Researcher: This site on a halocyanin domain-containing protein from Halobacteria is mostly loops, where acidic side chains, arginines and aromatic rings lie close together. A binder has to suit both kinds of charge while covering the nonpolar surface among them.

The target sequence is MRERATRRRVLEGVGIAATAGLAGCLFGRGDDGDYYDGESFVAEDDEPELGGHLQGIDHPGTVDWTGASEEKLVVAVGTGREGMGYAPRAVRIEAGSTVTWEWTGAGGRHDVVDTDGTFDSGEQYGEGETFSFTFDESGVYTYYCTPHRHRGMKGALEVIESGAGD

The starting 64-residue minibinder is SLLEIVEALIEYYSDELYEFWMEKMAEMVERGLKGLPPEDERRYRRYRRILIRLYEIEDRLEAQ

Here is the predicted structure of the unmutated complex.
Amino acid sequence: MRERATRRRVLEGVGIAATAGLAGCLFGRGDDGDYYDGESFVAEDDEPELGGHLQGIDHPGTVDWTGASEEKLVVAVGTGREGMGYAPRAVRIEAGSTVTWEWTGAGGRHDVVDTDGTFDSGEQYGEGETFSFTFDESGVYTYYCTPHRHRGMKGALEVIESGAGD
Amino acid sequence: SLLEIVEALIEYYSDELYEFWMEKMAEMVERGLKGLPPEDERRYRRYRRILIRLYEIEDRLEAQ
Repeated sequence: MRERATRRRVLEGVGIAATAGLAGCLFGRGDDGDYYDGESFVAEDDEPELGGHLQGIDHPGTVDWTGASEEKLVVAVGTGREGMGYAPRAVRIEAGSTVTWEWTGAGGRHDVVDTDGTFDSGEQYGEGETFSFTFDESGVYTYYCTPHRHRGMKGALEVIESGAGD
Repeated sequence: SLLEIVEALIEYYSDELYEFWMEKMAEMVERGLKGLPPEDERRYRRYRRILIRLYEIEDRLEAQ
């Protein structure tokens, strides 16, 4: 055990790109840090108005998934220390995109419920379970986990008009 | 206020679901069950519906 941690000098060495780039997977900057590795973010002055939905919830901002292939549009369900999070917390997508929520198996039963009732995954808890929804209309969507909303298990999507799609 | 009552009910039902699930998960593991018995599933779904309704009411009250 001690030698594996110390082996960072050999394999995952002092801050070099290969080992430092994997630090998020091994040592993390937080429980959700790995879910933001390599992601682009919406500019701070272009952040969507979320109506205070994520107020008090620490997250690095809105991940910009516009232009990404559909297999990249995956939100993890059951993230963080207690498994009471979604990651990424907030995403921007183009209209016509299909987003998939994938359960980590942590934190007990979770669901994905739109605050306006547009989608409802039902409850699941098994690692690898999924729920998908296709967002055809632009706008801001806020959602939550029914048993854990009051604990801050909330997420959001901004759906913008597709520059290429009809 | 009505909002305070609704938020107290949300907290109550959220805590009941948490405690219920934790108890039943431990039981499932101990007994090697693949899922909750149907009665427990119905109770869970009933409390879930109540919470969703309470959140809708809370949202409307906060928008006023």

How do they meet?

Modeller: The complexes are computed models, and every binding outcome is a prediction drawn from them, not a measurement. The binder's first helix sets Ser14 against target His150, Leu17 against Pro147, and Trp21 and Met25 against Tyr125. Its second helix pairs Glu41 with target Arg109, Arg48 with an acidic cluster, and Glu58 and Asp59 with Arg149. Each step edits the current lead, the best design so far, and is compared with it.

Researcher: Assess whether R48M+E58R damages binding to the target.

Modeller: It does; predicted binding suffers badly. Binder Arg48 had bridged target Asp111, Asp120 and Glu123, while Glu58 had paired with Arg149. The variant cannot be placed reliably. Lost charge pairing is a plausible cause, though the edits' effects cannot be separated.

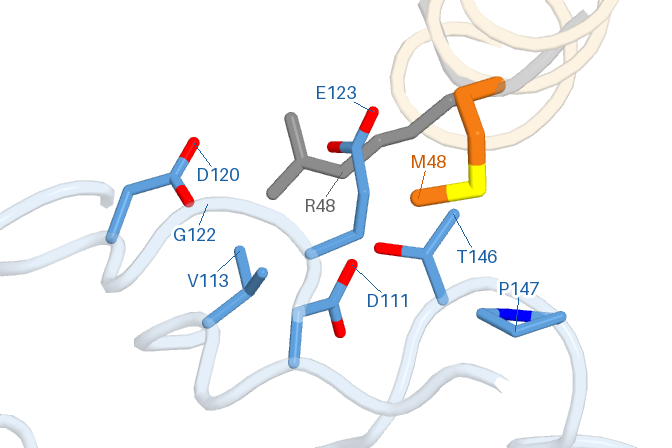
R48M is overlaid on the earlier pose near target Asp111, Asp120 and Glu123, with the old side chain gray, the new orange and target residues blue. In every panel, a dashed line is a polar contact in that particular model; the description keeps to bonds found in a majority of the models.

Researcher: Estimate whether L36E+D59R improves, impairs, or maintains binding.

Modeller: It likely impairs it greatly. The binder's loop residue 36 loses a faint contact with target Arg109. Residue 59 leaves target Arg149 for Asp116 and Thr115 as the pose shifts, and these new partners apparently do not compensate.

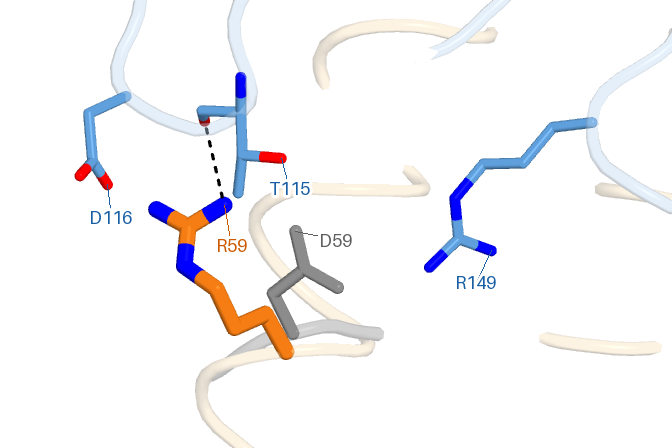
D59R is shown with target Thr115, Asp116 and Arg149.

Researcher: Tell me if Y18E compromises binding.

Modeller: It doesn't; it strengthens predicted binding. On the binder's first helix, Tyr18 only grazed target Arg151, whereas Glu18 hydrogen-bonds to His148. The carboxylate probably gives that histidine a well-placed acceptor. Y18E enters the current lead.

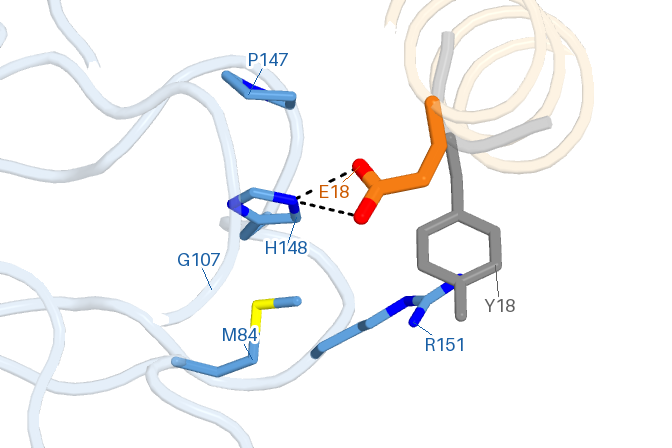
Y18E is shown with target His148 and Arg151.

Researcher: Assess whether E18R+E58L damages binding.

Modeller: It does; modelled binding falls sharply. The binder loses its hydrogen bond to target His148 and residue 58's salt bridge to Arg149. It adopts a different pose, with Arg18 just brushing target Leu26.

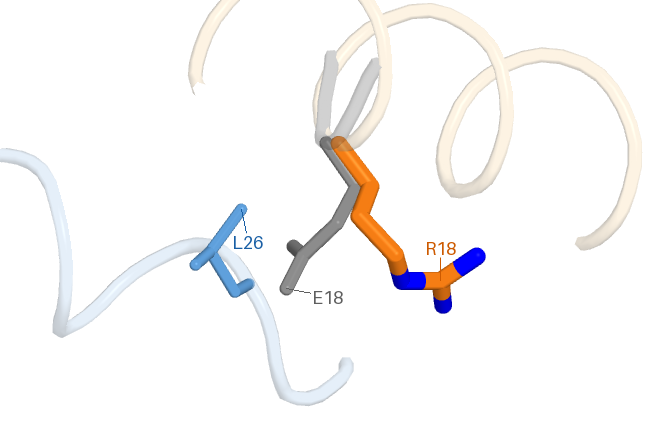
E18R appears near target Leu26, with the old binder overlaid on the new pose.

Researcher: Estimate whether E58Q improves, impairs, or maintains binding.

Modeller: It likely maintains it. The neutral amide keeps only a glancing contact with target Arg149, so this salt bridge seems dispensable. The current lead keeps Glu58.

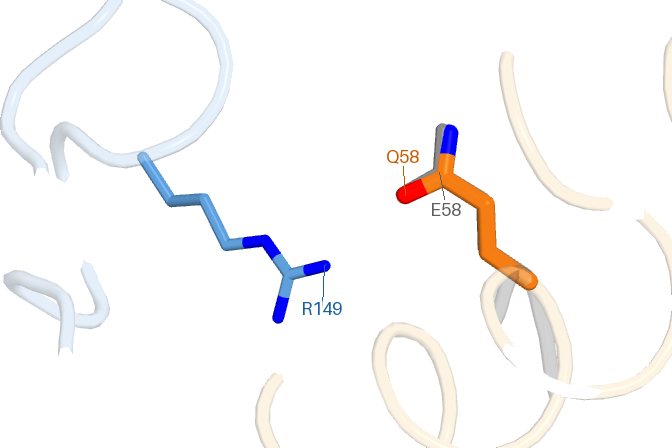
E58Q is shown with target Arg149.

Researcher: Tell me if L36F+R48S compromises binding.

Modeller: Yes, predicted binding is compromised. Binder Phe36 rests against target Arg109 and Tyr125, and Trp21 and Met28 gain packing. But Ser48 offers just a hydrogen bond to target Glu123, and is probably a poor substitute for a long cation spanning the acidic cluster.

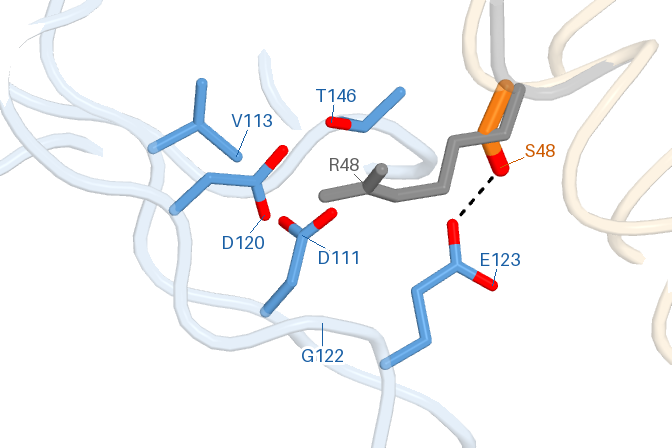
R48S is shown with target Asp111, Asp120 and Glu123.

Researcher: Assess whether E18K+E41Y damages binding.

Modeller: It does; computed binding suffers severely, and no dependable pose emerges. The binder's Glu18 had engaged target His148, and its Glu41 had paired with Arg109. Removing both acids plausibly leaves those partners unmatched.

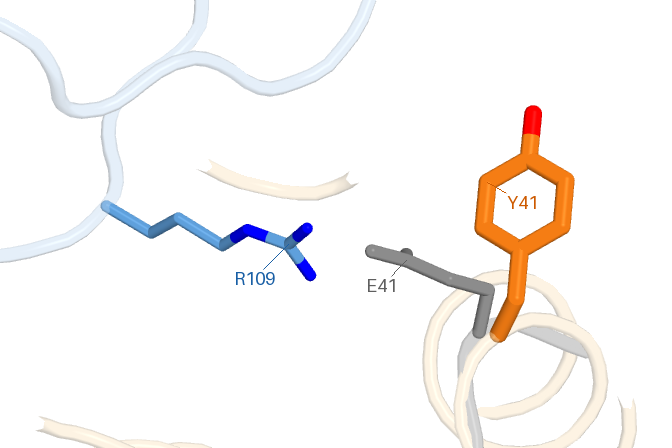
E41Y is overlaid on the earlier pose beside target Arg109.

Researcher: Estimate whether W21E+I52Y improves, impairs, or maintains binding.

Modeller: It likely impairs it greatly. Binder Trp21 lay against target Arg109 and Tyr125. Glu21 still meets Arg109 and hydrogen-bonds to its backbone, but gives up the tyrosine. Binder Tyr52 settles on target Val113, where isoleucine had only light contacts nearby. Lost aromatic cover or added bulk could be responsible.

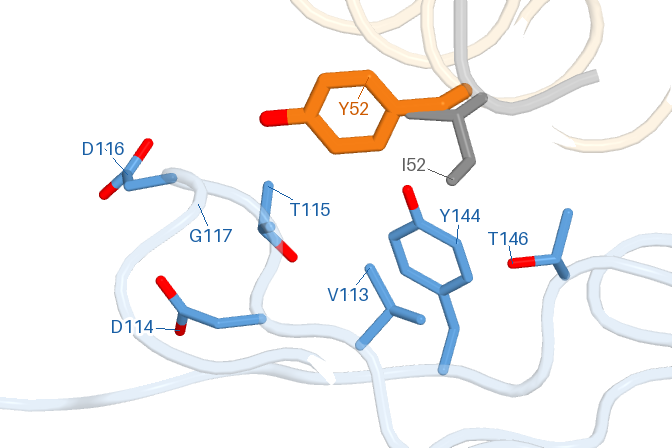
I52Y is shown with target Val113, Tyr144 and Thr146.

Researcher: Tell me if M25N+L36D compromises binding.

Modeller: Yes, binding is expected to weaken. Binder Asp36 gains a salt bridge to target Arg109, but the shorter Asn25 lets go of Tyr125. Bridges from binder Arg48 to Glu123 and Glu58 to Arg149 also vanish, so a new ion pair need not mean a net gain.

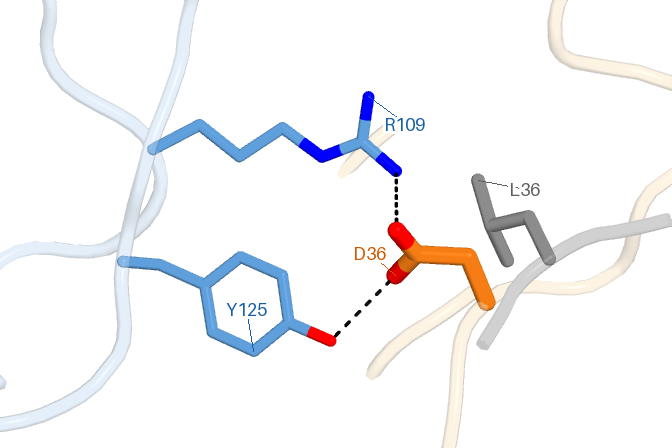
L36D is shown with target Arg109 and Tyr125.

Researcher: Assess whether W21Q+I52Y damages binding.

Modeller: It does; predicted binding drops steeply. Like glutamate, binder Gln21 holds target Arg109 but loses Tyr125, while Tyr52 only skims Val113, Tyr144 and Thr146. Negative charge at position 21 therefore seems insufficient to explain the earlier loss, although both variants also share I52Y.

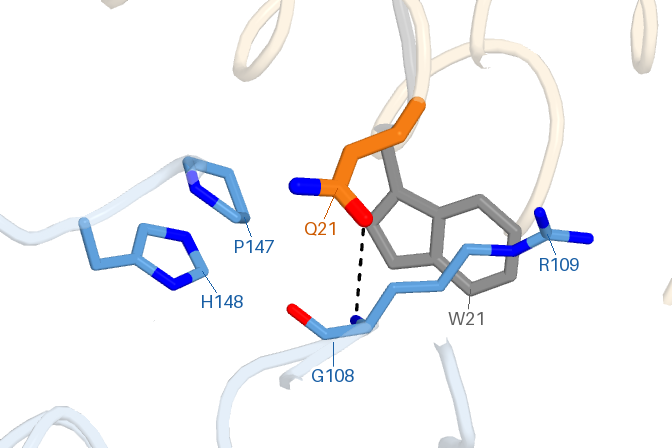
W21Q appears near target Gly108 and Arg109, with the old binder overlaid on the new pose.

Researcher: Estimate whether D59N improves, impairs, or maintains binding.

Modeller: It likely impairs it. Asparagine has a similar shape but no charge, and the salt bridge to target Arg149 fades to a light touch. Of the binder's neighbouring acids, Asp59 appears to matter more than Glu58.

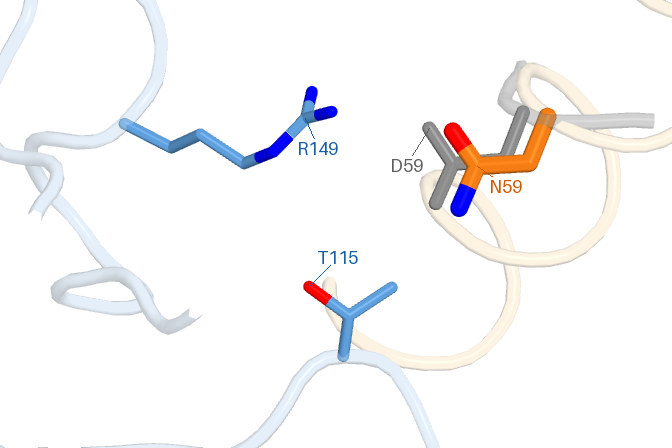
D59N is shown with target Thr115 and Arg149.

Researcher: Tell me if Y55E compromises binding.

Modeller: Yes, modelled binding is severely compromised. Binder Tyr55 nestled against target Tyr144, Thr146 and Arg149 and hydrogen-bonded to the Thr146 backbone. Glu55 retains Arg149 and reaches the His150 backbone. Despite gains elsewhere, binder Arg48, Leu51 and Glu58 lose contacts, suggesting that the ring helps seat the second helix.

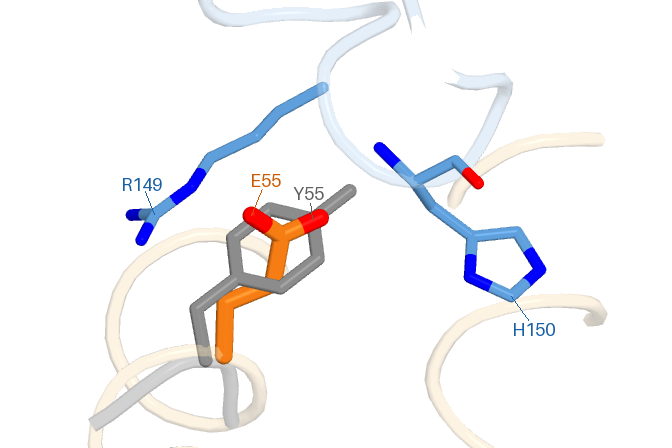
Y55E appears near target Arg149 and His150, with the old binder overlaid on the new pose.

Researcher: Assess whether I10K+E41K damages binding.

Modeller: It does; predicted binding suffers heavily. Binder Ile10 had leaned on target His150, and Glu41 had bridged to Arg109; neither lysine finds a lasting partner. Repulsion between Lys41 and that arginine may contribute.

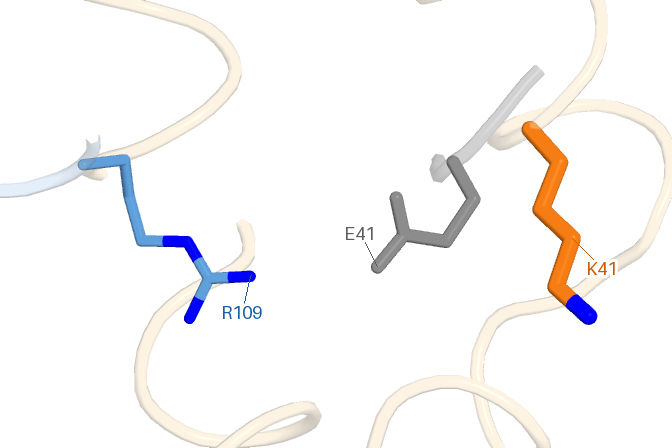
E41K is shown with target Arg109.

Researcher: Estimate whether W21Q+Y44R improves, impairs, or maintains binding.

Modeller: It likely impairs it. Binder Gln21 again loses target Tyr125. Where Tyr44 lay against target Arg109 and Glu123, Arg44 pairs with the acid but brings like charges together. It may also compete with binder Arg48, which loses its own bridge to Glu123.

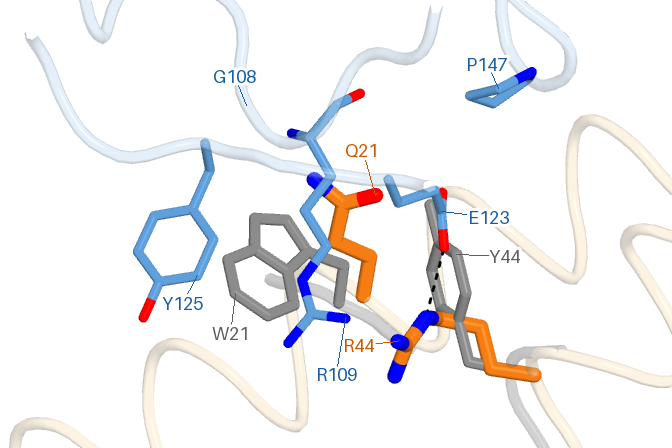
W21Q+Y44R is shown with target Arg109, Glu123 and Tyr125.

Researcher: Tell me if L51R compromises binding.

Modeller: Yes, computed binding is weaker. Binder Arg51 keeps leucine's contact with target Thr146, adding a backbone hydrogen bond there and contact with Pro147. However, binder Trp21 and Met25 leave target Tyr125, and Tyr44 leaves Arg109. The local gain seems to cost packing farther away.

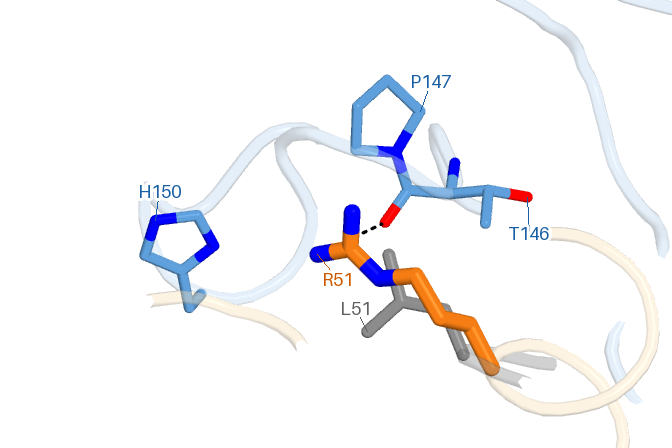
L51R is shown with target Thr146, Pro147 and His150.

Researcher: Assess whether E18K+E58W damages binding.

Modeller: It does; predicted binding is far poorer. The glutamates' links to target His148 and Arg149 give way to a different pose, with binder Lys18 grazing target Leu26 and Phe27, and Trp58 grazing target Arg29. Every variant with a cation at position 18 fares badly, though always with a second edit.

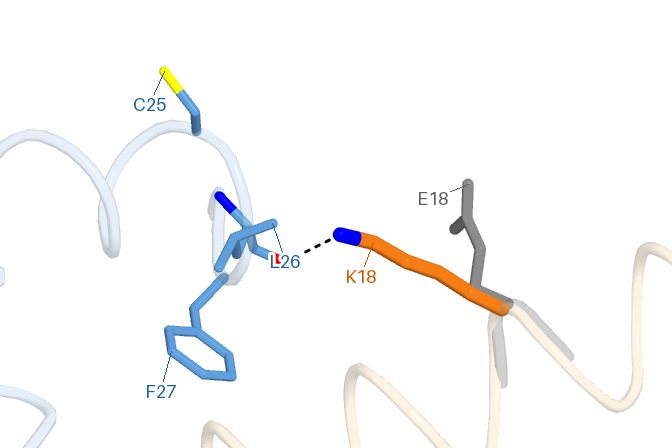
E18K appears near target Cys25, Leu26 and Phe27, with the old binder overlaid on the new pose.

Researcher: Estimate whether M25K+R45Q improves, impairs, or maintains binding.

Modeller: It likely improves it. Binder Lys25 preserves methionine's packing against target Tyr125, presumably through its long hydrocarbon stem. Gln45 hydrogen-bonds to target Glu123, which Arg45 scarcely reached. Either edit could supply the gain, and both join the current lead.

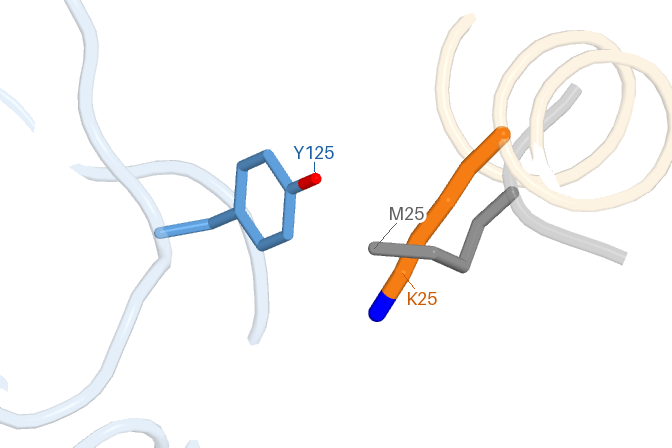
M25K is shown with target Tyr125.

Researcher: Tell me if G35Q compromises binding.

Modeller: No, predicted binding is intact and about the same. Neither residue at this binder loop position makes a lasting target contact. The current lead keeps Gly35.

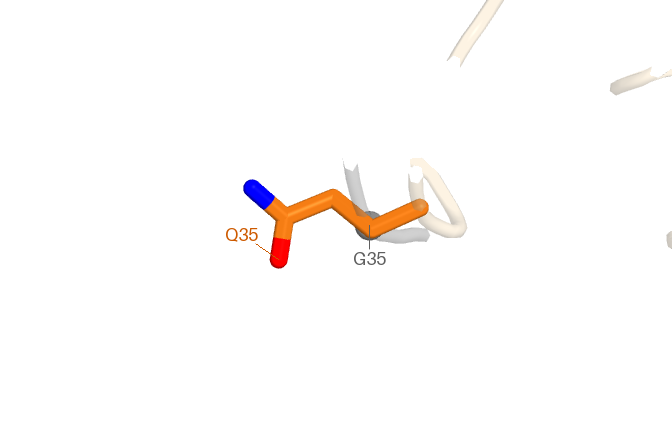
G35Q is shown with no target residue close enough to draw.

Researcher: Assess whether L17M+Y44L damages binding.

Modeller: It doesn't; predicted binding improves. Binder Met17 sits against target Pro147, which Leu17 only brushed in the current lead. Leu44 keeps target Arg109 but releases Glu123. Binder Glu41 is no longer close to that acid, while Lys25 and Gln45 lose their contacts with target Tyr125 and Glu123. Closer packing and less repulsion may outweigh those losses. Both edits are kept.

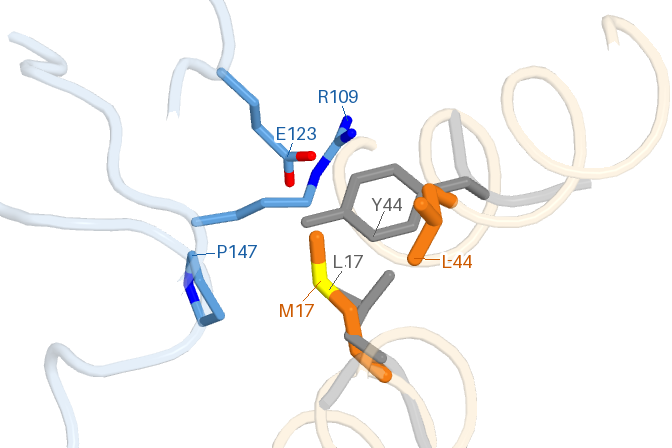
L17M+Y44L is shown with target Arg109, Glu123 and Pro147.

Researcher: Which design is best overall?

Modeller: The one carrying L17M+Y18E+M25K+Y44L+R45Q. Its predicted binding is far better than the starting design's, and its interface is modelled with confidence.

Its sequence is SLLEIVEALIEYYSDEMEEFWMEKKAEMVERGLKGLPPEDERRLQRYRRILIRLYEIEDRLEAQ

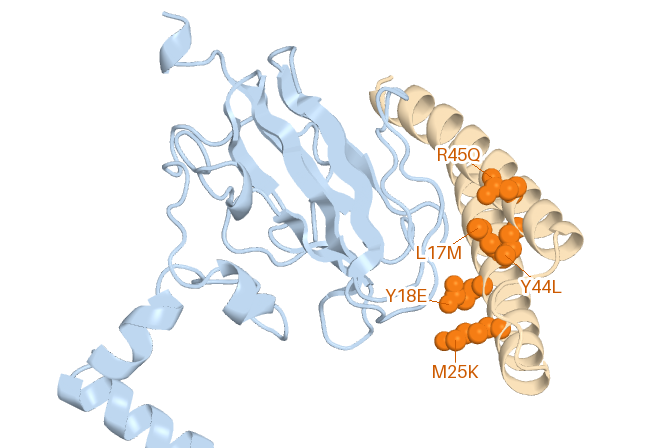
The whole final complex shows the target in pale blue, the binder in pale orange and side chains changed from the start as orange spheres.

Researcher: What does this target want from a binder?

Modeller: The predictions favor a second helix with alternating charges: Glu41 for target Arg109, Arg48 for Asp111 and Asp120, and Asp59 for Arg149, while position 58 tolerates glutamine. Among these they favor packing side chains, with Leu44 on target Arg109, Leu51 on Thr146, and the Tyr55 ring across Tyr144, Thr146 and Arg149.

On the first helix, they favor hydrogen bonds from Ser14 to target His150 and Glu18 to His148, with nonpolar cover from Met17 on Pro147, Trp21 on Arg109 and Tyr125, and Met28 on Tyr125. Single edits support the binder's Glu18, Leu51, Tyr55 and Asp59; the other preferences rest on paired edits or contacts alone.

They argue against cations at binder positions 18, 41, 51 and 59, removing the charge at 48 or 59, and trading the rings at 21 and 55 for smaller polar side chains, even when that adds a hydrogen bond.